A small patch of exposed hydrophobic side chains, ringed by amides and charges, posed the problem at this site on (d)CMP kinase from Francisella tularensis. An antibody Fv had to cover the greasy part without burying polar groups unpartnered. All structures and outcomes here were computed, and none was tested by experiment.

Target: FKLLDSGAIYRLAALHCFKNNSSLENEDDVCKTLRNLYISFKIEDDLVKAFLSNQDVTKDILTEQIGMLASKVAAYPTVRAIL

Starting design: VH: QVQLKESGPGLVAPSQSLSITCTVSGFSLTSYNVNWVRQPPGKGLEWLGMINSNGSPSYNSALKSRLSISKDNSKSQVFLKMNSLHTDDTARYYCARNQSLSMAYWGQGTTLTVSS VL: DIQMTQSPASLSASVGETVTITCRASGNVDGFLAWYQQKQGKSPQLLVYYANDLADGVPSRFSGSGSGTQYSLKINSLQPEDFGSYYCQHVYGNPYTFGGGTKLEIK

Structure prediction before any mutation:
């Protein structure tokens, strides 16, 4: 289970932007939206779970779709600096 | 338990305004997006708009000029307002909460009839 | 805006048959697609999210597939409780558009 690697952080960031209707093709919109990013992790039954604001999104961030979004936001230098 | 319940006027005359309230329980409006969806009798589902957990609304492009979606986080209420009603606005109106990106929890809906 | 074209509009099939409902997007939705079931007189219920992931409690005879602009919902071994209407919806970005629906009637 690789939830604690840097890939998970980018996946959570991408999901956050998508839930908030940010244009992923606009680096400034992405960076502005990430200012309100609230991530937490919990260990439940020996499994790491990821939360975005209080919502369990562990299953979401493991999907190919969210992985593709994460790659888009990780390409931005300013996003990498924030994260 | 996640619950959503719509309440509205039931019957409204043409040219007047609609106000429907979605009262929610079992979750915080600051953590989840809530959608409005309508269904005319015998027809399909039409997405009307959404209020983001951060308070920003978005709308169906065709209806945007007549719609307003807002919320009161402390009262656990989401509001749909639609102006300049026509008989074509007769429908069952639902509110629905996202689980992440998809509408996993739905209210039972409330019927609006627009008639003289 | 991305439009969803759903087919067929209506479908009759017998218990035990397998049916497929299709949904085409006017632009790429990258697997950000949901399917809903609505039984007569009831609210819609989420069946599939992310194109191919079953919602909790949905029987395994349902499956979603597709990518890009083409998506399908398959129902294996139809049961009497499966009749009703089915809708796809993209969740790729605003506005979140529904397909026109498919009414499934059991012979």
């Amino acid at each position: 289970f690789k939830l604690l690697d840097s890939g998970a952080i980018y996946r959570l960031a991408a999901l956050h932007c998508f839930k908030n209707n940010s244009s992923l093709e606009n680096e400034d919109d992405v960076c502005k939206t990430l200012r309100n990013l609230y991530i937490s992790f919990k260990i439940e039954d020996d499994l790491v779970k990821a939360f975005l604001s209080n919502q369990d999104v562990t299953k979401d961030i493991l999907t190919e779709q969210i992985g593709m979004l994460a790659s888009k936001v990780a390409a931005y230098p300013t996003v990498r600096a924030i994260l | 338990q996640v619950q959503l319940k719509e309440s509205g006027p039931g019957l409204v005359a043409p040219s007047q305004s609609l106000s429907i309230t979605c009262t929610v329980s079992g979750f915080s409006l600051t953590s989840y997006n809530v959608n409005w969806v309508r269904q005319p009798p015998g027809k399909g589902l039409e997405w009307l708009g959404m209020i983001n957990s951060n308070g920003s609304p978005s709308y169906n492009s065709a209806l945007k000029s007549r719609l307003s979606i807002s919320k009161d986080n402390s009262k656990s209420q989401v509001f749909l307002k639609m102006n300049s009603l026509h008989t074509d606005d007769t429908a069952r109106y639902y509110c629905a909460r996202n689980q992440s990106l998809s509408m996993a929890y739905w209210g039972q809906g409330t019927t609006l009839t627009v008639s003289s | 805006d991305i439009q969803m074209t759903q087919s067929p509009a209506s479908l009759s099939a017998s218990v035990g048959e397998t049916v497929t409902i299709t949904c085409r997007a006017s632009g790429n939705v990258d697997g950000f697609l949901a399917w809903y079931q609505q039984k007569q007189g009831k609210s819609p219920q989420l069946l599939v999210y992310y194109a191919n992931d079953l919602a909790d409690g949905v029987p395994s005879r349902f499956s979603g597939s597709g990518s890009g602009t083409q998506y399908s919902l398959k129902i294996n071994s139809l049961q009497p409780e499966d009749f009703g209407s089915y809708y796809c919806q993209h969740v790729y970005g605003n506005p979140y558009t529904f397909g026109g629906g498919t009414k499934l009637e059991i012979k």

HC and LC mark the binder's heavy and light chains, each numbered sequentially, and residues without a chain label belong to the target. At the start, HC Leu101 lay against Leu15, Phe18 and Lys19, while LC Phe32 covered Phe18, Gln65, Ile66 and Leu69. Hydrogen bonds reached Lys19, Asn20, Asn21, Asp60 and Gln65.

The first candidate was HC N52R+S56N, in CDR-H2. HC Asn52 had hydrogen-bonded to Asn20 and the Lys19 backbone, while HC Ser56 had no steady contact. Predicted binding was stronger than that of the starting design, making this the working design. The arginine gave up those bonds and lay along Asn20 and Asn21, HC Asn56 stayed clear, and LC Tyr92 loosened from Phe18. A longer side chain may have covered this polar loop better, though neither mutation was tried alone.

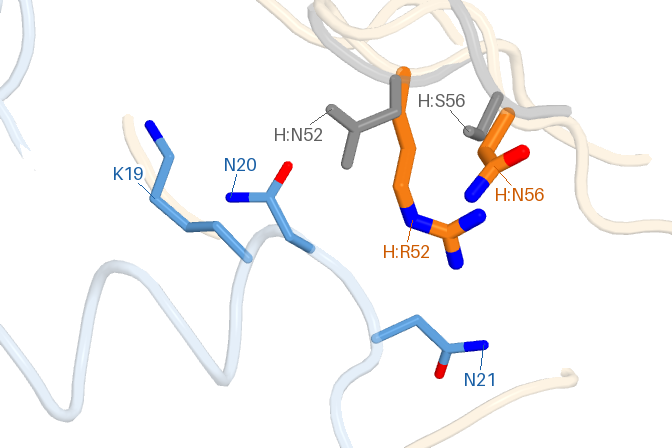
HC N52R+S56N near Lys19, Asn20 and Asn21, with old side chains gray, new ones orange and target residues blue. Each close-up shows one of several predicted models, with close polar atoms joined by dashes; the text follows the consensus of the predictions, so the two can differ.

Next came HC Y32K + LC A51G. HC Tyr32 had rested on Gln55, and LC Ala51 had grazed Gln65. The pair was likely a large setback, and no reliable pose emerged. A flexible lysine may have been a poor substitute for a flat ring, or glycine may have loosened CDR-L2.

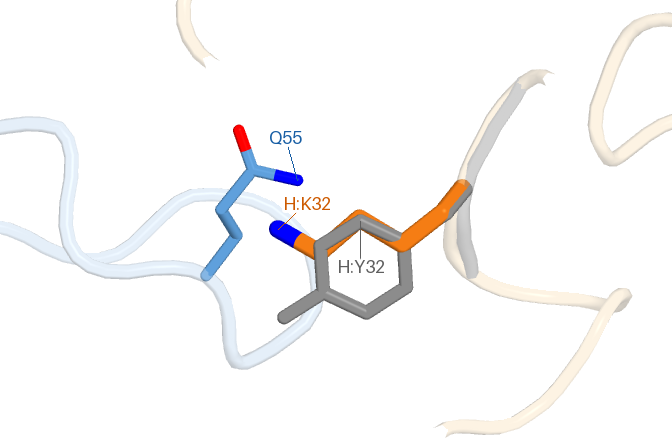
HC Y32K beside Gln55, overlaid on the earlier pose.

HC N33L + LC Y50F altered two hydrogen-bonding residues. HC Asn33 had bonded to the Lys19 backbone. LC Tyr50 had bonded to Asp60 and, through backbone, to Gln65, while packing against both and against Thr63 and Ile66. The binder showed a steep loss in predicted affinity and could not be placed with confidence. Neither new side chain can hydrogen-bond, which plausibly left target polar groups unsatisfied.

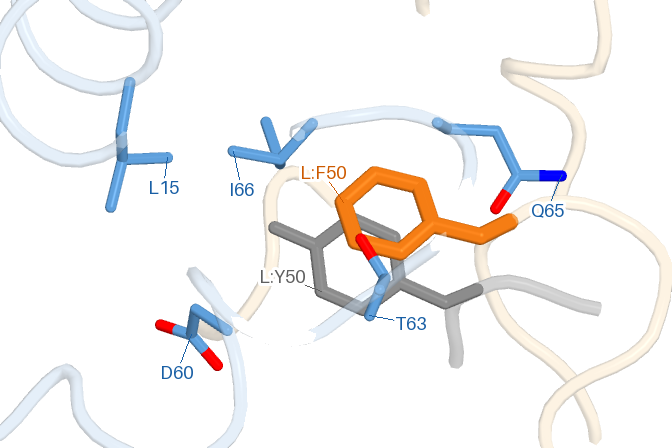
LC Y50F with Leu15, Asp60, Thr63, Gln65 and Ile66.

HC Y32K + LC F32L replaced the ring on Gln55 and the ring over the hydrophobic patch. Modelled binding was far weaker than that of the working design, with no dependable pose. Leucine offers less flat surface than phenylalanine, but the lysine, already part of one large loss, could have been enough.

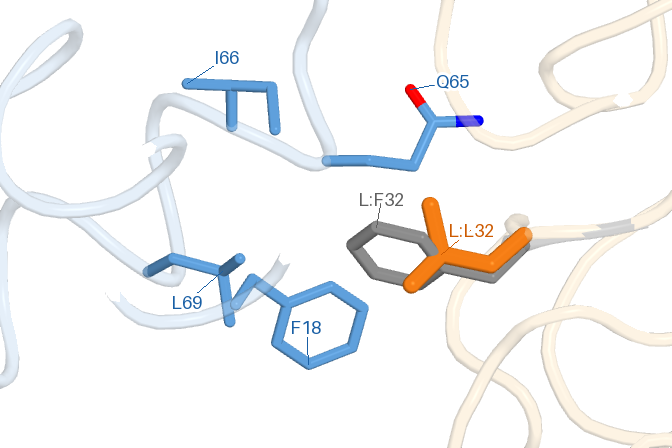
LC F32L overlaid on the earlier pose, with Phe18, Gln65, Ile66 and Leu69.

In HC N33D + LC G31Q+Y92L, the old residues had bonded to the Lys19 backbone, bonded through backbone to Gln65, and brushed Phe18, respectively. This was likely a major step back, and its placement was uncertain. Aspartate cannot donate a hydrogen bond as asparagine does, and glutamine may have crowded the close approach that glycine allowed.

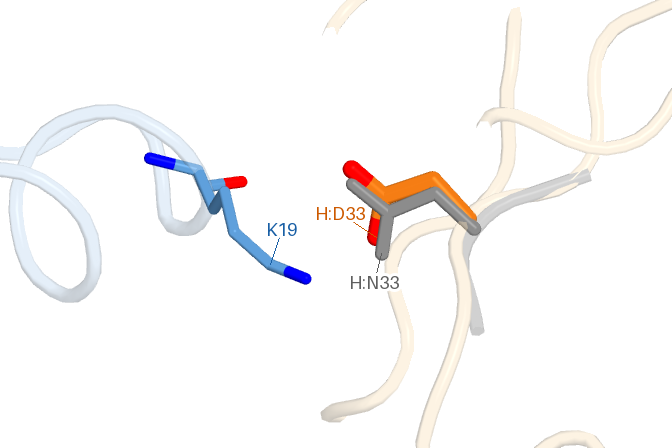
HC N33D overlaid on the earlier pose, with Lys19.

HC R52S + LC G31N changed the arginine lying on Asn20 and Asn21 and the glycine bonded to Gln65. Computed affinity fell sharply, and no trustworthy complex formed. Serine may have been too short to cover the loop, or LC Gly31 may have had no room for a side chain.

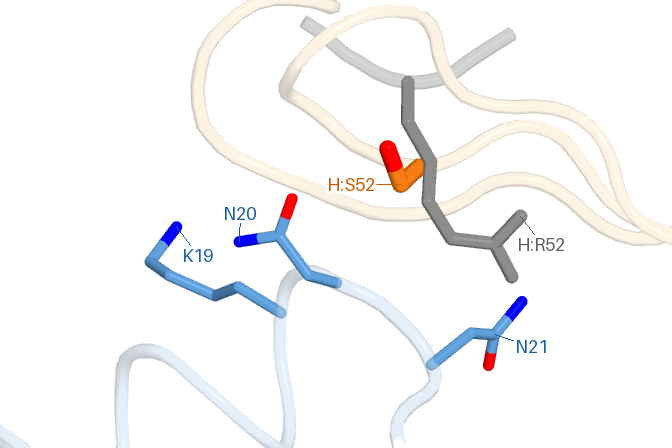
HC R52S with Lys19, Asn20 and Asn21.

HC Y32L+N54K exchanged the ring on Gln55 and an asparagine hydrogen-bonded to Asn20. Binding was predicted to be much weaker than the working design's, and the pose was unresolved. Lysine probably could not reproduce the short amide's bond, and leucine may have fitted Gln55 poorly.

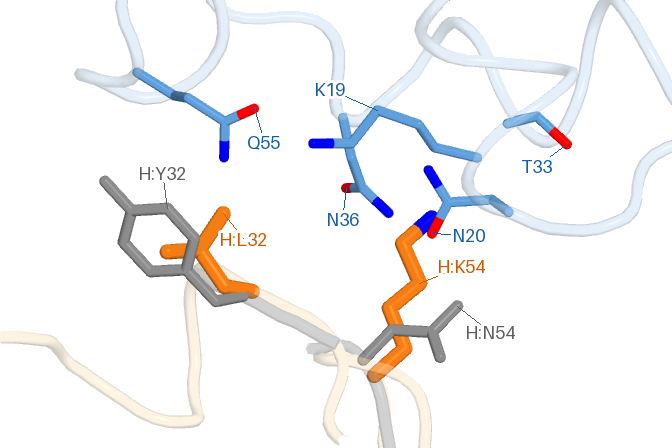
HC Y32L+N54K overlaid on the earlier pose, with Lys19, Asn20, Thr33, Asn36 and Gln55.

HC S100T + LC F32P involved the CDR-H3 serine bonded to Asp60 and the phenylalanine over the patch. It was likely a severe setback, leaving no credible pose. Threonine retains a hydroxyl, so suspicion fell more on proline, which removes the aromatic face and constrains the loop, although threonine's extra methyl could also have interfered.

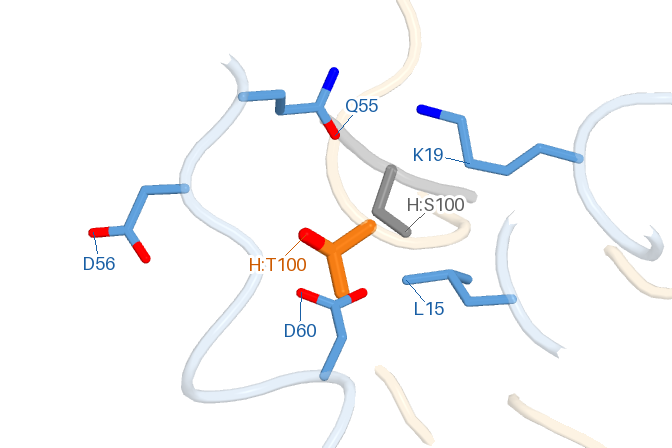
HC S100T overlaid on the earlier pose, with Leu15, Lys19, Gln55, Asp56 and Asp60.

HC Y32H + LC F32I+Y50R replaced the aromatics at Gln55, the hydrophobic patch and Asp60 together. The binder lost heavily in expected affinity and had no well-defined position. Arginine could in principle pair with Asp60, but would hardly copy the tyrosine's fit against Thr63 and Ile66. Any of the three mutations might have been responsible.

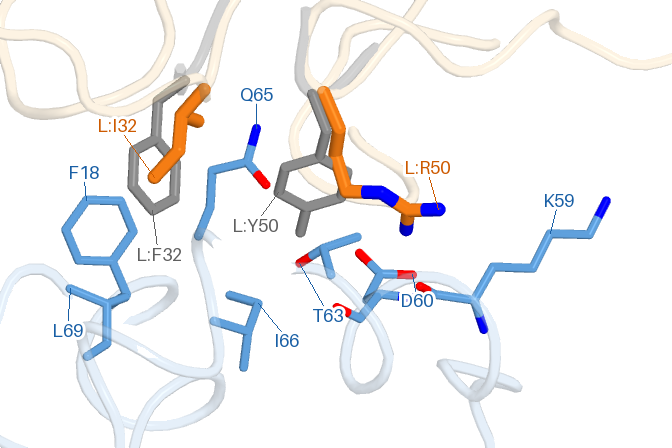
LC F32I+Y50R overlaid on the earlier pose, with Phe18, Lys59, Asp60, Thr63, Gln65, Ile66 and Leu69.

HC S58G + LC Y50F changed a serine that only skimmed Asn21 and the tyrosine bonded to Asp60. Predicted binding was far weaker, again without a reliable pose. Since the serine had touched so little, the missing tyrosine hydroxyl was the likelier cause, though glycine may have unsettled CDR-H2.

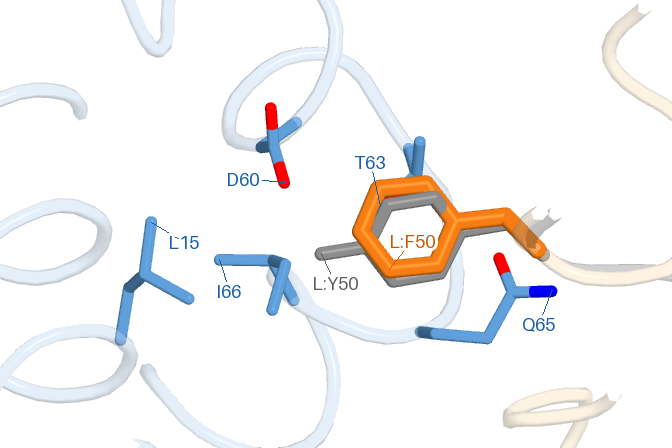
LC Y50F amid Leu15, Asp60, Thr63, Gln65 and Ile66.

LC N52S+V91I concerned an asparagine with no steady contact and a valine at the fringe of Phe18. It was likely an improvement and became the working design. The new residues touched no more than the old, but HC Ser31 gained a backbone hydrogen bond to Gln55 and HC Asn54 packed against Asn20. Meanwhile LC Phe32 left Ile66, and a salt bridge from LC Asp56 to Lys59 disappeared. The Fv may have shifted slightly, but these trades did not clearly explain the gain.

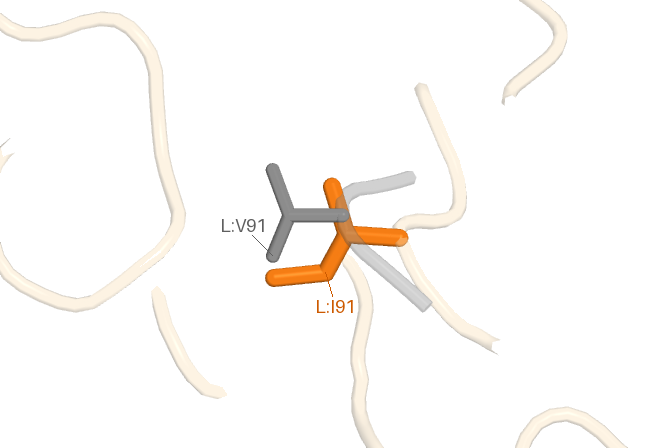
LC V91I, with no target residue near enough to draw.

In HC N98D + LC D30Y+G93Y, the asparagine had made no lasting contact, the aspartate had lain against Met68, and the glycine had grazed Phe18 and Ser22. The binder gained in predicted affinity, and all three mutations were carried forward. LC Tyr30 packed against Met68, LC Tyr93 brushed Ser23, and HC Asp98 just reached Lys19. A ring probably suited methionine better than a carboxylate did, and the new acid may have complemented the lysine, but their contributions were not separated.

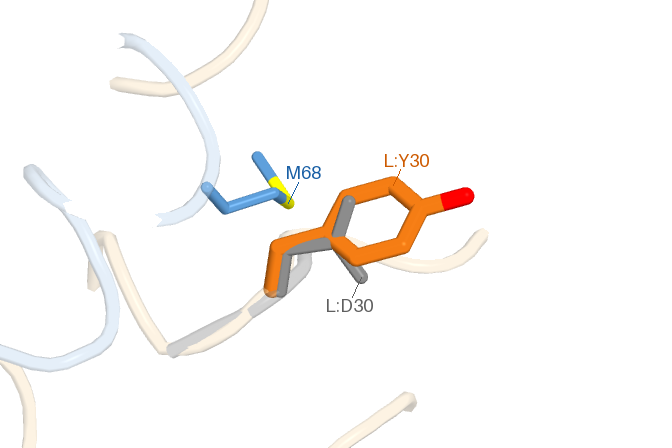
LC D30Y beside Met68.

LC F32W+Y92H altered the phenylalanine on Phe18, Gln65 and Leu69, and a tyrosine lightly touching Phe18, Met68 and Lys72. Modelled binding was much weaker than that of the working design, and no convincing pose remained. Tryptophan may have been too bulky for the space, or histidine too polar for the edge of the patch.

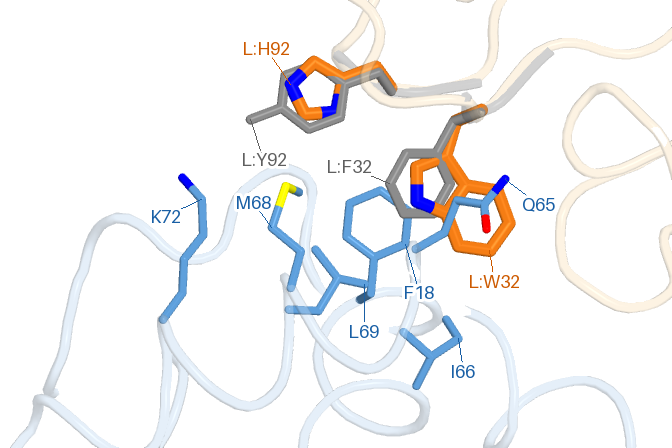
LC F32W+Y92H overlaid on the earlier pose, with Phe18, Gln65, Ile66, Met68, Leu69 and Lys72.

LC N94Q+Y96R changed two CDR-L3 residues that had originally bonded to Asn21. By now the asparagine had no steady contact and the tyrosine only grazed Ser22. The pair was likely an improvement and joined the working design. LC Gln94 lightly touched Ser22 and LC Arg96 made no persistent contact, so the contacts left the gain unexplained.

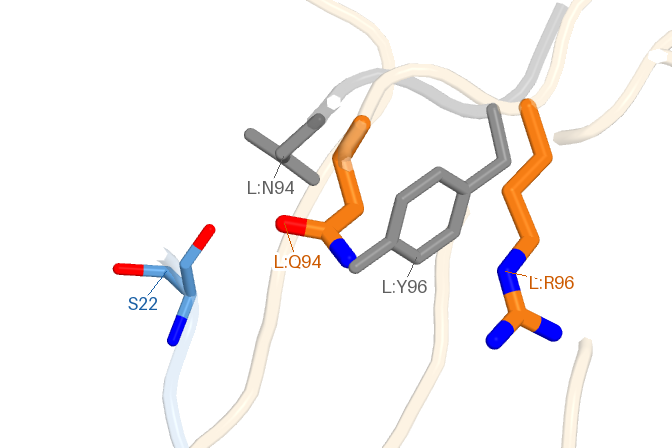
LC N94Q+Y96R near Ser22.

HC Y32F + LC F32V changed the tyrosine on Gln55 and the phenylalanine over the patch. Predicted affinity dropped far below that of the working design, with no secure pose. The heavy chain kept its ring and lost only a hydroxyl, so the likelier cause was valine being too small to span Phe18 and Leu69.

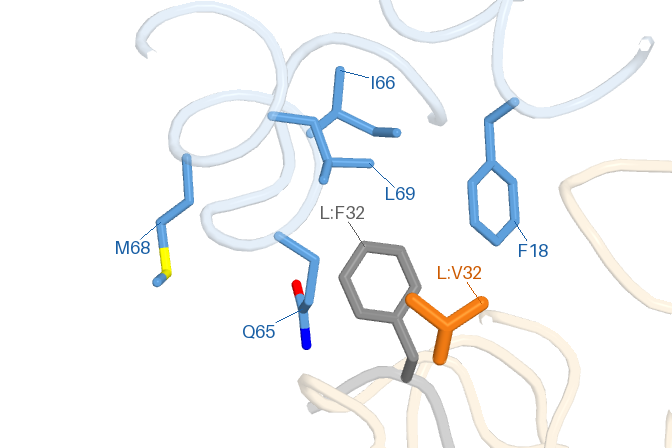
LC F32V with Phe18, Gln65, Ile66, Met68 and Leu69.

The best design thus carried HC N52R+S56N+N98D and LC D30Y+N52S+V91I+G93Y+N94Q+Y96R. Its interface was modelled with confidence, and its predicted binding was far stronger than at the start.

Final design: VH: QVQLKESGPGLVAPSQSLSITCTVSGFSLTSYNVNWVRQPPGKGLEWLGMIRSNGNPSYNSALKSRLSISKDNSKSQVFLKMNSLHTDDTARYYCARDQSLSMAYWGQGTTLTVSS VL: DIQMTQSPASLSASVGETVTITCRASGNVYGFLAWYQQKQGKSPQLLVYYASDLADGVPSRFSGSGSGTQYSLKINSLQPEDFGSYYCQHIYYQPRTFGGGTKLEIK

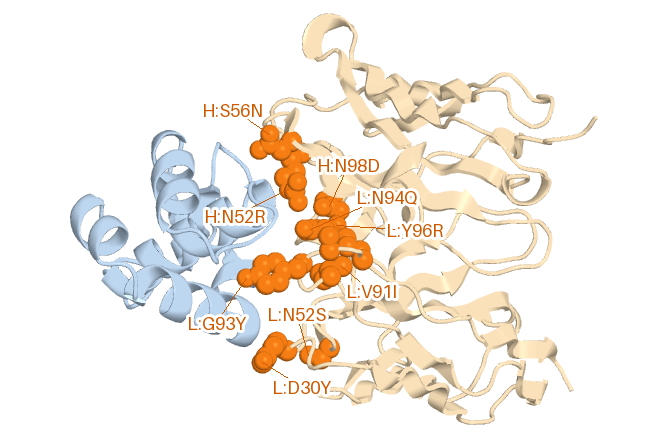
The final complex, with the target pale blue, the binder pale orange and mutated side chains as orange spheres.

The predictions favored a hydrophobic center, with HC Leu101 on Leu15, Phe18 and Lys19, and phenylalanine at LC 32 over Phe18, Gln65 and Leu69. Tyrosines at LC 30, 92 and 93 extended that cover across Phe18, Met68 and Ser23. On the polar rim, they favored LC Tyr50 and HC Ser100 bonding to Asp60, LC Gly31 against Gln65, HC Asn33 on the Lys19 backbone, and HC Ser31 and Tyr32 at Gln55. Asn20 was held by the long HC Arg52 and the short, polar HC Ser53 and Asn54.

Gains came mostly from candidates that altered peripheral residues and spared this core. The predictions argued against resizing LC Phe32, removing the LC Tyr50 hydroxyl, adding a side chain at LC Gly31, or replacing HC Tyr32 or Asn33. Because mutations always came in groups, those warnings rested on recurring patterns rather than on any isolated change.